# Interface mutations in a minibinder against a Fictibacillus MEDS domain

A surface that mixes aromatic and aliphatic side chains with acidic loops poses a double problem: a binder must cover the nonpolar groups without leaving nearby carboxylates and backbone groups stripped of water and unpaired. The site examined here, on the MEDS (methanogen/methylotroph, DcmR sensory) domain from Fictibacillus, was of this kind.

Target sequence: MGQPIEELRSLKQGHILYKYENEVKYLSNLLSFIMLGLKRQHRVLVVESEKNLPKLKEQLESLIPVDKMSEILLINNFDFYLLNGDFHTHTIVNHFSNQTMVLDQVNKPAWTWAHVEWSSQEANCELVQKFEFKANEVIHKERRLSVCAYPLERLTPKLNSILSNNHDYLLSD

Starting 63-residue minibinder: MSILRLVLRRFLEKLRENGGRLSREQFRAVQREAWREYRYDPDFIDVMQFLNRLYRALQRLNQ

Predicted structure:
């Protein structure tokens, strides 16, 4: 059973798995994560869907001053995961590090939120395993607070096991 | 049921529409269409990797 977003407020670093069901609660949790990061003077990288990005941007513009918008980097998840036209784990993790390093400040590593919409099928579990294992290593090495969000309805038992083994904390709706 | 034929058909349509050549931006648009439709399909990753190799080969032939 995952924890509500309020219980994650005490965390300073770690790899969080979010298996979402409710899109309204998803956006609310994403907004809470961003606002907490900014309050703690962490810049935030958000890798998010084409569907959610306009909604998120509209809500952020109503909640924070314009000069704070530069502390949030929004990237489309297709553009992020398929940057070179393929799904090589090394390429994706390297781009993750490059994007976050641009945002990093002394003793204030960027926080990240990534919406994963590709592959929830049994055939791709090995790729997900490689990606999440390597991402977990980088997140711990760089001492980040990072959320990986997956749609619960797309998770198979094998994929759930892989994801549980590569995250420190669970977030629920 | 493989999505390869569907994605390849769309790729070839775009090639014909653009005189047998695609810019990187045009190719990424083809990939984005496939992402929107098929990102959860079990063959999606393999099909994207194949399409990327095909595009690179065609770029070499047009150079």
């Amino acid at each position: 059973m995952g924890q509500p977003i309020e219980e994650l407020r005490s965390l300073k670093q770690g790899h969080i798995l979010y298996k979402y069901e409710n899109e309204v609660k998803y956006l609310s949790n994403l907004l809470s994560f961003i606002m907490l990061g900014l309050k703690r003077q962490h810049r935030v990288l958000v890798v998010e869907s084409e569907k959610n990005l306009p909604k998120l941007k509209e809500q952020l513009e109503s909640l924070i001053p314009v000069d704070k918008m530069s502390e949030i980097l929004l990237i489309n998840n297709f553009d992020f995961y398929l940057l070179n036209g393929d799904f090589h784990t090394h390429t994706i993790v390297n781009h993750f590090s490059n994007q976050t390093m641009v945002l990093d400040q002394v003793n204030k590593p960027a926080w990240t939120w990534a919406h994963v919409e590709w592959s929830s099928q049994e055939a791709n579990c090995e790729l997900v395993q490689k990606f999440e294992f390597k991402a977990n290593e980088v997140i711990h090495k760089e001492r980040r607070l990072s959320v990986c969000a997956y749609p619960l309805e797309r998770l198979t038992p094998k994929l759930n096991s892989i994801l549980s083994n590569n995250h420190d904390y669970l977030l629920s709706d | 049921m493989s999505i390869l034929r569907l994605v390849l058909r769309r790729f070839l349509e775009k090639l014909r529409e653009n005189g047998g050549r695609l810019s990187r931006e045009q190719f990424r648009a083809v990939q984005r269409e496939a992402w929107r439709e098929y990102r959860y399909d079990p063959d999606f990753i393999d099909v994207m990797q194949f399409l990327n190799r095909l595009y690179r080969a065609l770029q070499r032939l047009n150079q």

All structures and outcomes were computed rather than measured, and experiments might show different effects on binding.

Initially, binder helix 2 lay against target F78 and L82, the following loop reached target E117, and helix 3 met target G85, D86 and F87. Each trial mutated the running best and was compared with it. Target residues are labelled as such; all others belong to the binder.

## 1. R32F+Q49W

R32F+Q49W was predicted to be damaging. R32 in helix 2 had packed against target F78 and formed a salt bridge with target D79, while Q49 in helix 3 touched target D86. Phenylalanine could not replace that ion pair, a plausible cost, although the variant could not be placed reliably on the target.

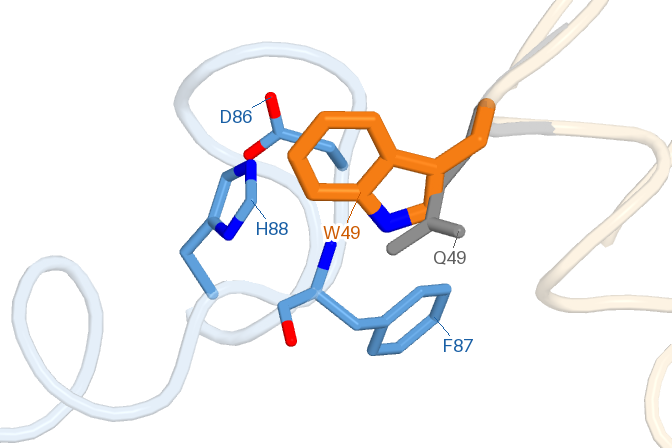
Q49W overlaid on the earlier pose near target D86, F87 and H88, with the old side chain gray, the new one orange and target residues blue. Only one of the repeated predictions is pictured each time, with dashes for its possible hydrogen bonds; only those that persist from model to model count as bonds in the text.

## 2. Q31D+Q49Y

The prediction for Q31D+Q49Y was severely damaging. Q31 in helix 2 had rested on target F78 and L82, nonpolar neighbours probably ill suited to a short, charged aspartate. Tyrosine also added bulk near target D86, but the binding geometry was too uncertain to define new contacts.

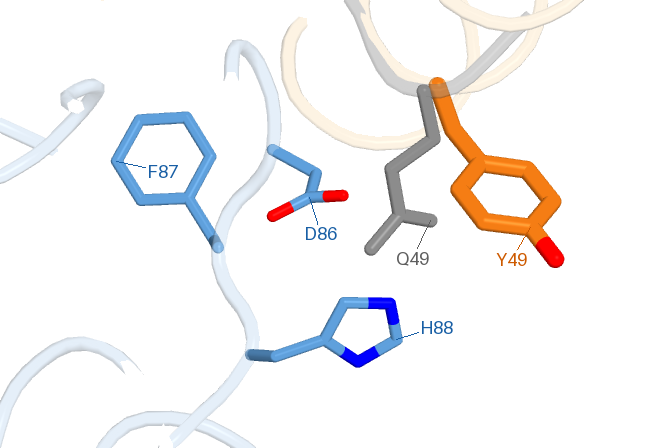
Q49Y superimposed on the earlier pose, beside target D86, F87 and H88.

## 3. R39A+N52G

R39A+N52G was predicted to be strongly damaging. It removed the loop side chain that paired with target E117 and the helix 3 side chain that lay on target G85. No dependable pose emerged. Lost packing, or glycine's tendency to loosen helices, may have contributed.

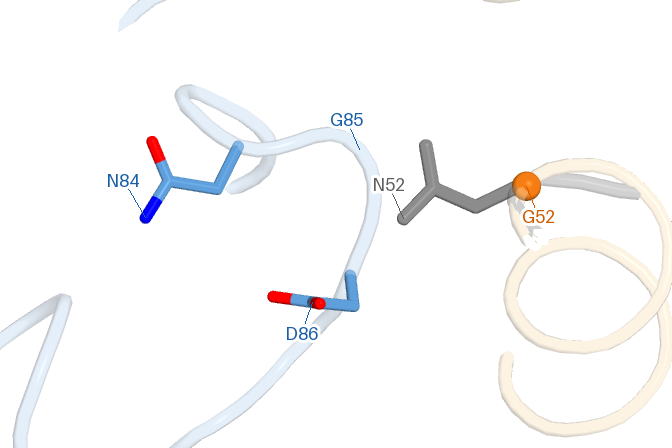
N52G overlaid on the earlier pose, with target N84, G85 and D86.

## 4. S2T+N52L

S2T+N52L was predicted to be advantageous and became the running best. Position 2 in helix 1 made no persistent target contact before or after. L52 kept the contact with target G85 and added target D86, while W35 and F44 gained packing on target L82. Leucine plausibly covered this target loop better and favored the helix, though its effect was not isolated.

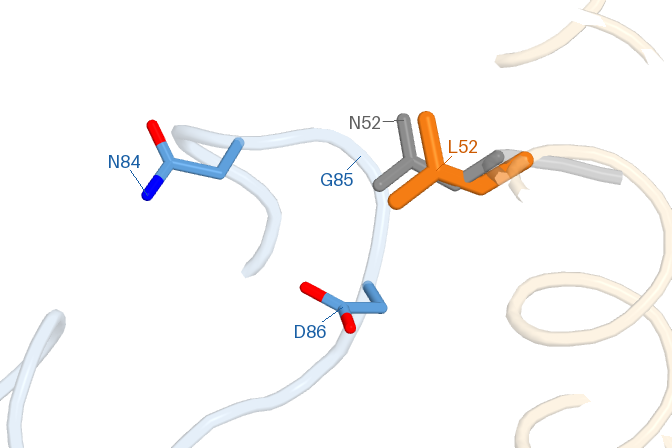
N52L beside target N84, G85 and D86.

## 5. L8R+R39V

Together, L8R+R39V were predicted to be highly damaging. L8 in helix 1 had no lasting target contact, whereas R39 had formed a salt bridge with target E117. A charge at position 8 might have disturbed the binder's own fold, but the complex was uncertain and this trial alone could not separate the mutations.

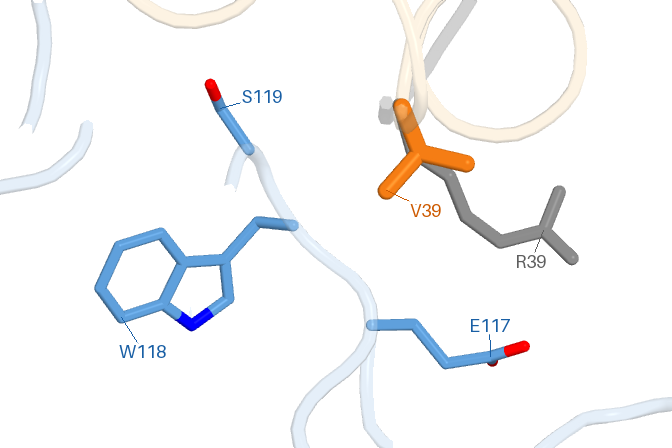
R39V superimposed on the earlier pose, near target E117, W118 and S119.

## 6. R39V+I45P

A damaging effect was predicted for R39V+I45P. V39 gave up the salt bridge but packed on target E117 and W118. In helix 3, P45 retained isoleucine's contacts with target F87, N124 and L127 but lost target W118. Proline's shorter reach and missing backbone NH may have outweighed gains elsewhere, including a salt bridge from R32 to target E50.

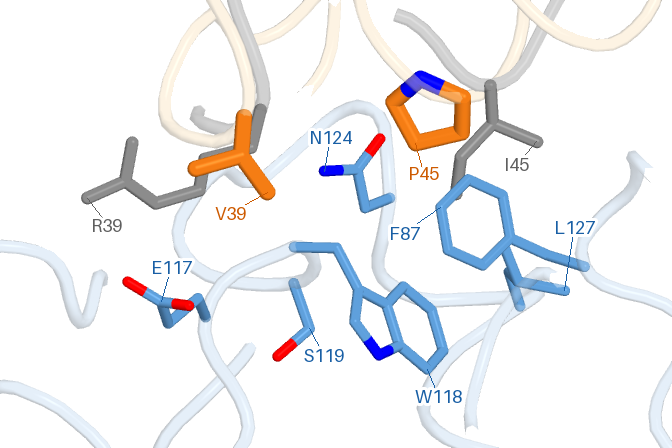
R39V+I45P among target F87, E117, W118, N124 and L127.

## 7. R36K+R39D

R36K+R39D was predicted to be severely damaging. R36 in helix 2 had paired with target E50, and R39 with target E117. Lysine preserved the charge with less reach, while aspartate reversed it. Repulsion from target E117 was a reasonable inference, though no reliable pose supported it.

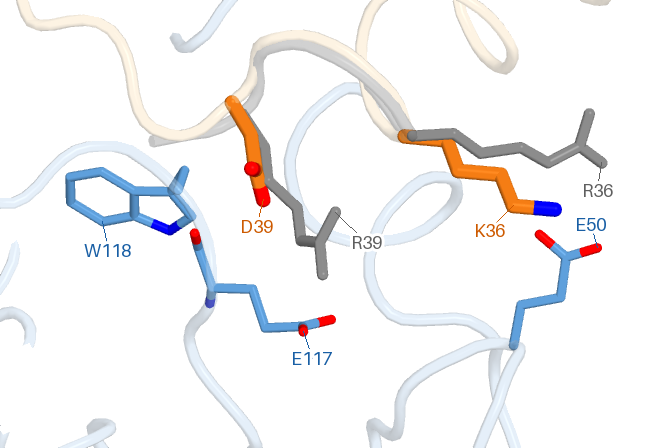
R36K+R39D overlaid on the earlier pose, with target E50, E117 and W118.

## 8. R28K+R39V

For R28K+R39V, the predicted effect was strongly damaging. K28 in helix 2 still packed on target F78, but lost arginine's salt bridge to target D79 and its hydrogen bonds to the backbone of target L82 and L83. V39 again lay on target E117 and W118, and I45 lost target L127. Positive charge alone seemed a poor substitute for the branched hydrogen-bonding group of R28.

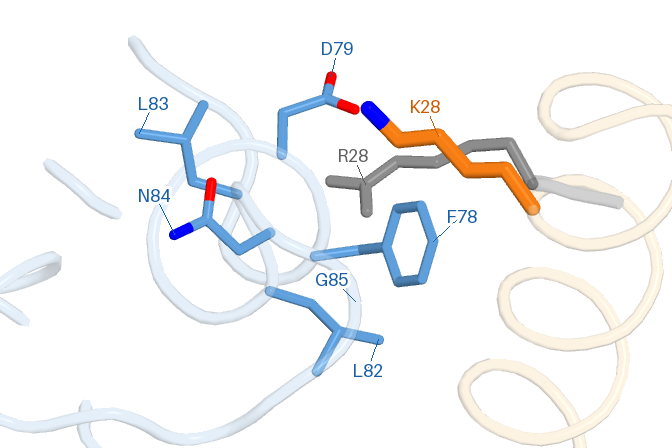
R28K with target F78, D79, L82 and L83.

## 9. Q31D+R36N

Q31D+R36N was predicted to be highly damaging. In the running best, Q31 touched target F78 and hydrogen-bonded to the backbone of target G85, while R36 paired with target E50. Aspartate lacked glutamine's donor group and asparagine lacked arginine's charge, so both links were probably at risk. The new contacts remained unresolved.

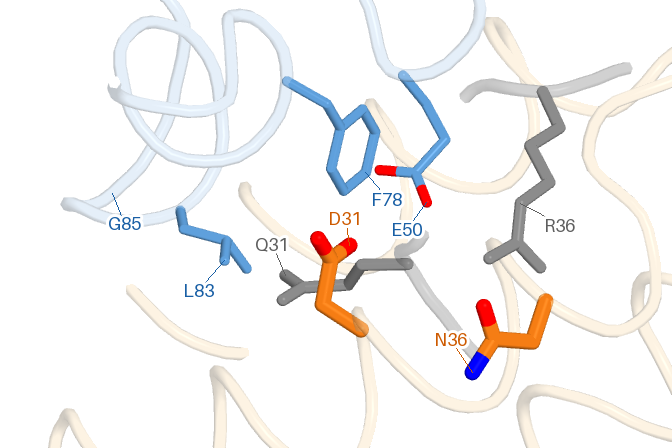
Q31D+R36N near target E50, F78, L83 and G85.

## 10. R28M+Y40H

A severely damaging outcome was predicted for R28M+Y40H. Methionine could not reproduce the polar bonds from R28 to target D79, L82 and L83. Histidine put a smaller ring in place of loop residue Y40, which had bonded to the backbone of target E117 and packed on target E117, P151 and R154. The variant's placement was uncertain.

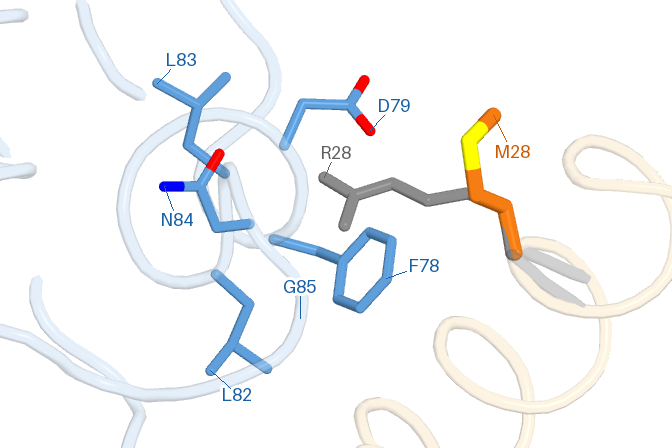
R28M superimposed on the earlier pose, beside target F78, D79, L82 and L83.

## 11. R28L+R32H

R28L+R32H was predicted to be strongly damaging. Both arginines had combined packing on target F78 with salt bridges to target D79. Leucine and a mostly neutral histidine probably left that carboxylate without a partner and removed the bonds from R28 to the target backbone, although no trustworthy complex was obtained.

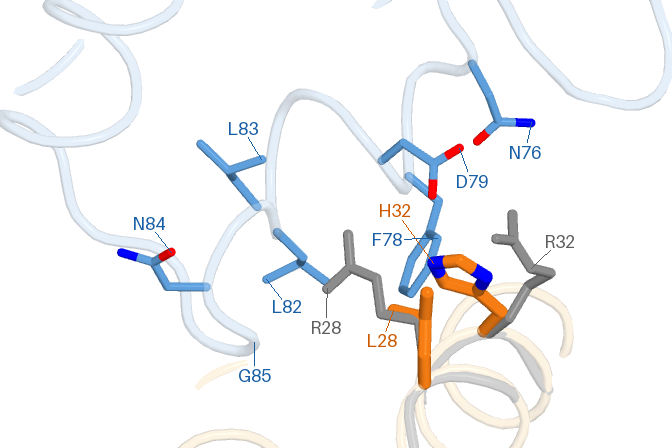
R28L+R32H overlaid on the earlier pose, near target F78, D79, L82 and L83.

## 12. R39V+Q49S

R39V+Q49S was predicted to be advantageous, and both mutations were carried forward. V39 traded the salt bridge for packing on target W118 while still touching target E117. S49, like the glutamine before it, only grazed target D86. W35 gained packing on target Y81 and a hydrogen bond to target E117, while Y40 lost target P151 and F44 lost target L82.

The ion pair at position 39 was therefore dispensable. The damage in trials 5, 6 and 8 probably came from the accompanying mutations, although a compensating benefit from S49 could not be excluded.

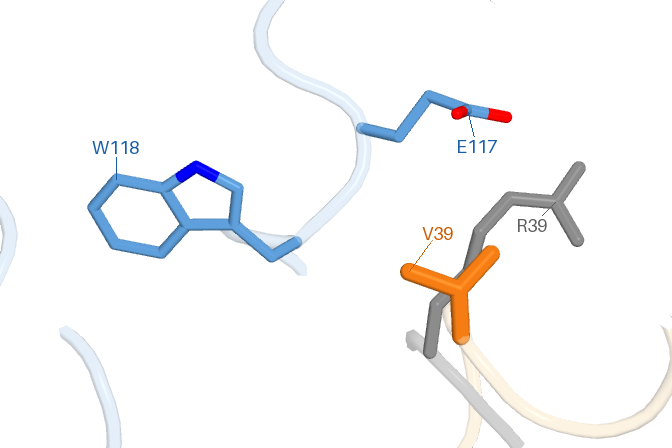
R39V beside target E117 and W118.

## 13. R36M+Y40F

The prediction for R36M+Y40F was highly damaging. Both mutations roughly preserved size while removing a polar group: the charge that paired R36 with target E50, and the hydroxyl of Y40, a residue then hydrogen-bonded to target E117. The lost salt bridge offered one explanation, but the binding mode was unclear and neither mutation was tested alone.

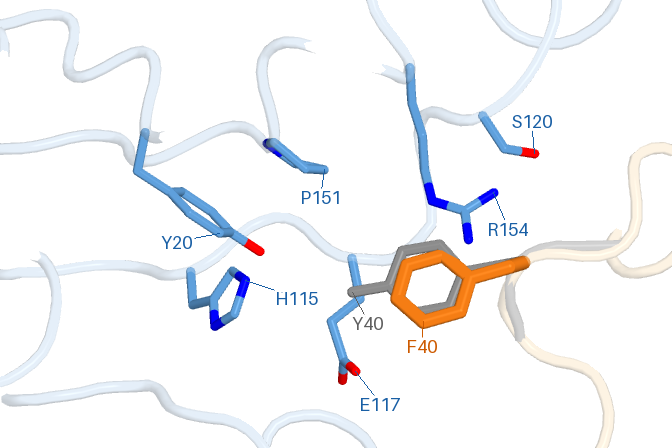
Y40F superimposed on the earlier pose, among target E117, P151 and R154.

## 14. Y40Q+I45H

Y40Q+I45H was predicted to be severely damaging. Y40 had lain against target E117 and R154, and I45 against target F87, W118, N124 and L127. A polar imidazole may have fitted poorly in the largely hydrophobic patch around position 45, though the new contacts could not be assigned with confidence.

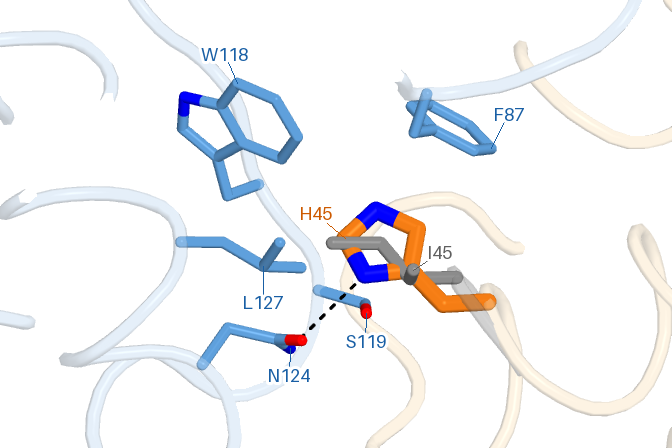
I45H with target F87, W118, N124 and L127.

## 15. W35L+S49M

W35L+S49M had a strongly damaging predicted effect. W35 in helix 2 had spanned target N77, F78, Y81, L82, F87 and W118 and hydrogen-bonded to target E117, whereas S49 only brushed target D86. Losing the broad indole ring and its NH seemed the likelier cause, but no convincing pose was found.

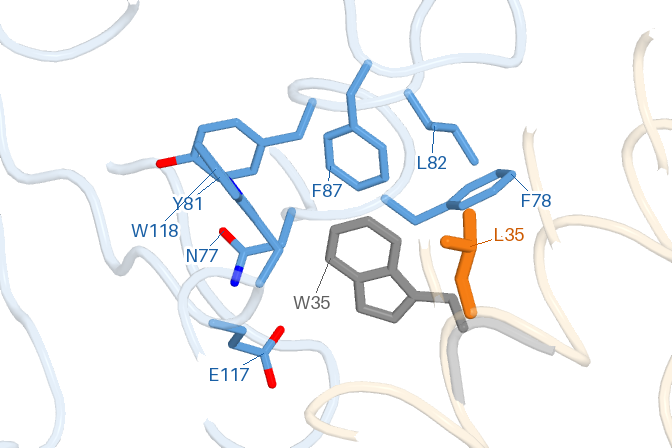
W35L overlaid on the earlier pose, among target F78, Y81, F87, E117 and W118.

## 16. R32Y+W35L

R32Y+W35L was predicted to be highly damaging. The central indole was again replaced by a smaller side chain, and tyrosine removed the charge that had paired R32 with target D79. The geometry was unreliable, but the outcome agreed with the earlier losses involving either position.

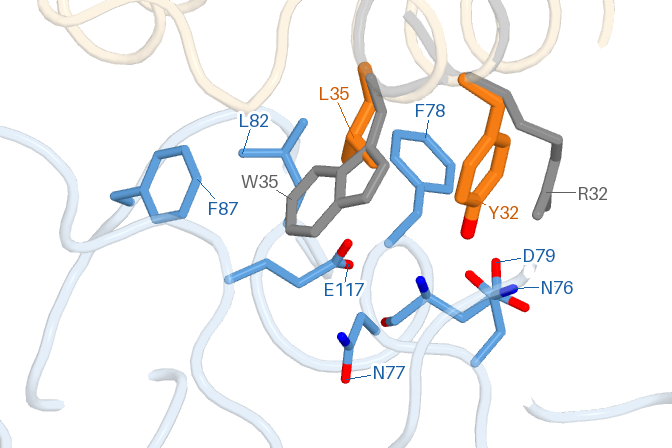
R32Y+W35L superimposed on the earlier pose, with target N77, F78, D79, F87 and E117.

## 17. L6I+F27L

An advantageous effect was predicted for L6I+F27L, which became the running best. Neither position 6 in helix 1 nor position 27 in helix 2 made sustained target contact before or after, and Y40 lost its hydrogen bond to target E117. The contacts did not explain the gain; altered packing within the binder was one possibility.

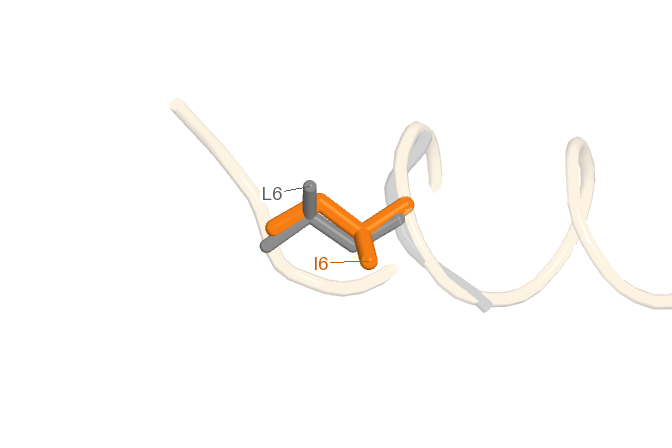
L6I, with no target residue near enough to be drawn.

## 18. R24L+Y40D

R24L+Y40D was predicted to be severely damaging. R24 in helix 2 had hydrogen-bonded to the backbone of target N84, and Y40 had packed on target E117 and R154. Aspartate offered little nonpolar surface and may have been repelled by target E117, although the variant's position on the target was poorly defined.

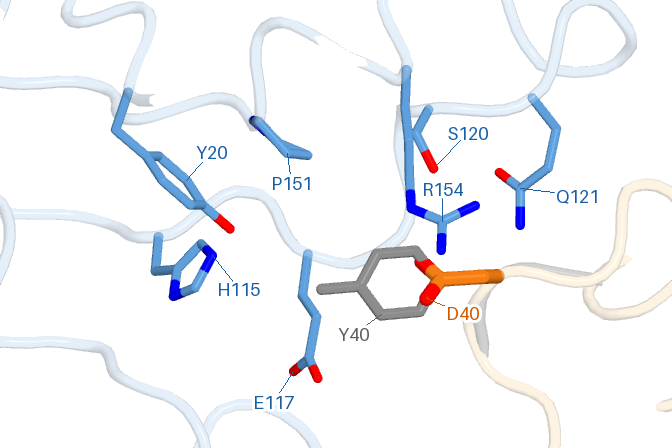
Y40D overlaid on the earlier pose, near target E117, P151 and R154.

## 19. R24W+Y40I

R24W+Y40I was predicted to be advantageous and was retained. W24 packed on target N84 in place of the backbone hydrogen bond, and I40 kept contact with target R154 but not target E117. R28 lost its salt bridge to target D79 and its bond to the backbone of target L83. Nonpolar packing may have offset these polar losses, but neither mutation could be credited alone.

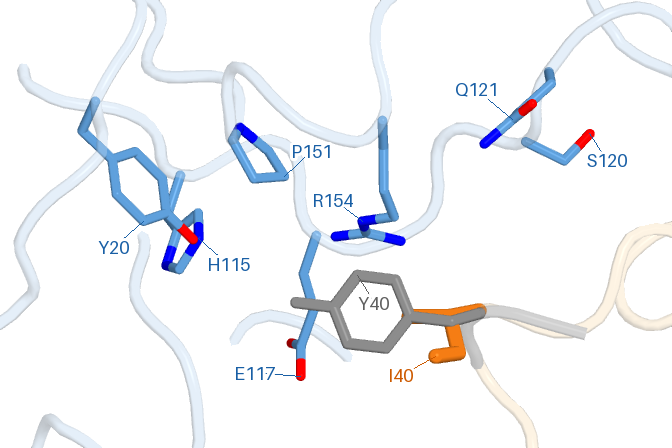
Y40I among target E117, P151 and R154.

## The final design and what the predictions favored

The best design overall combined S2T+L6I+R24W+F27L+R39V+Y40I+Q49S+N52L. Together these mutations were predicted to be strongly advantageous over the start, and the interface was modelled with confidence.

Final sequence: MTILRIVLRRFLEKLRENGGRLSWEQLRAVQREAWREYVIDPDFIDVMSFLLRLYRALQRLNQ

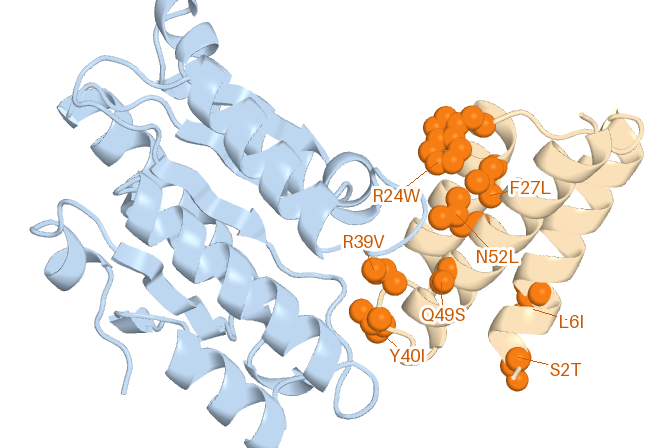
The whole final complex, with the target pale blue, the binder pale orange and side chains that differ from the start as orange spheres.

Because mutations came in pairs, preferences at single positions remained inferences. The predictions favored a hydrophobic centre: a large, hydrogen-bonding aromatic at W35 against target F78, Y81, W118 and E117, and an aliphatic I45 against target F87, W118 and L127. M48, never varied, covered target L82. Around this centre, they favored long polar side chains on helix 2, with R28 and Q31 bonding to the backbone of target L82 and G85, and R32 and R36 pairing with target D79 and E50, respectively.

At the edges, the predictions favored nonpolar packing by W24, V39, I40 and L52, alongside a small serine at position 49, even at the cost of some polar bonds. They argued against shrinking W35, replacing R28, R32 or R36 (even with lysine, where tried), placing proline or histidine at position 45, and introducing aspartate at positions 31, 39 or 40 opposite this already acidic surface.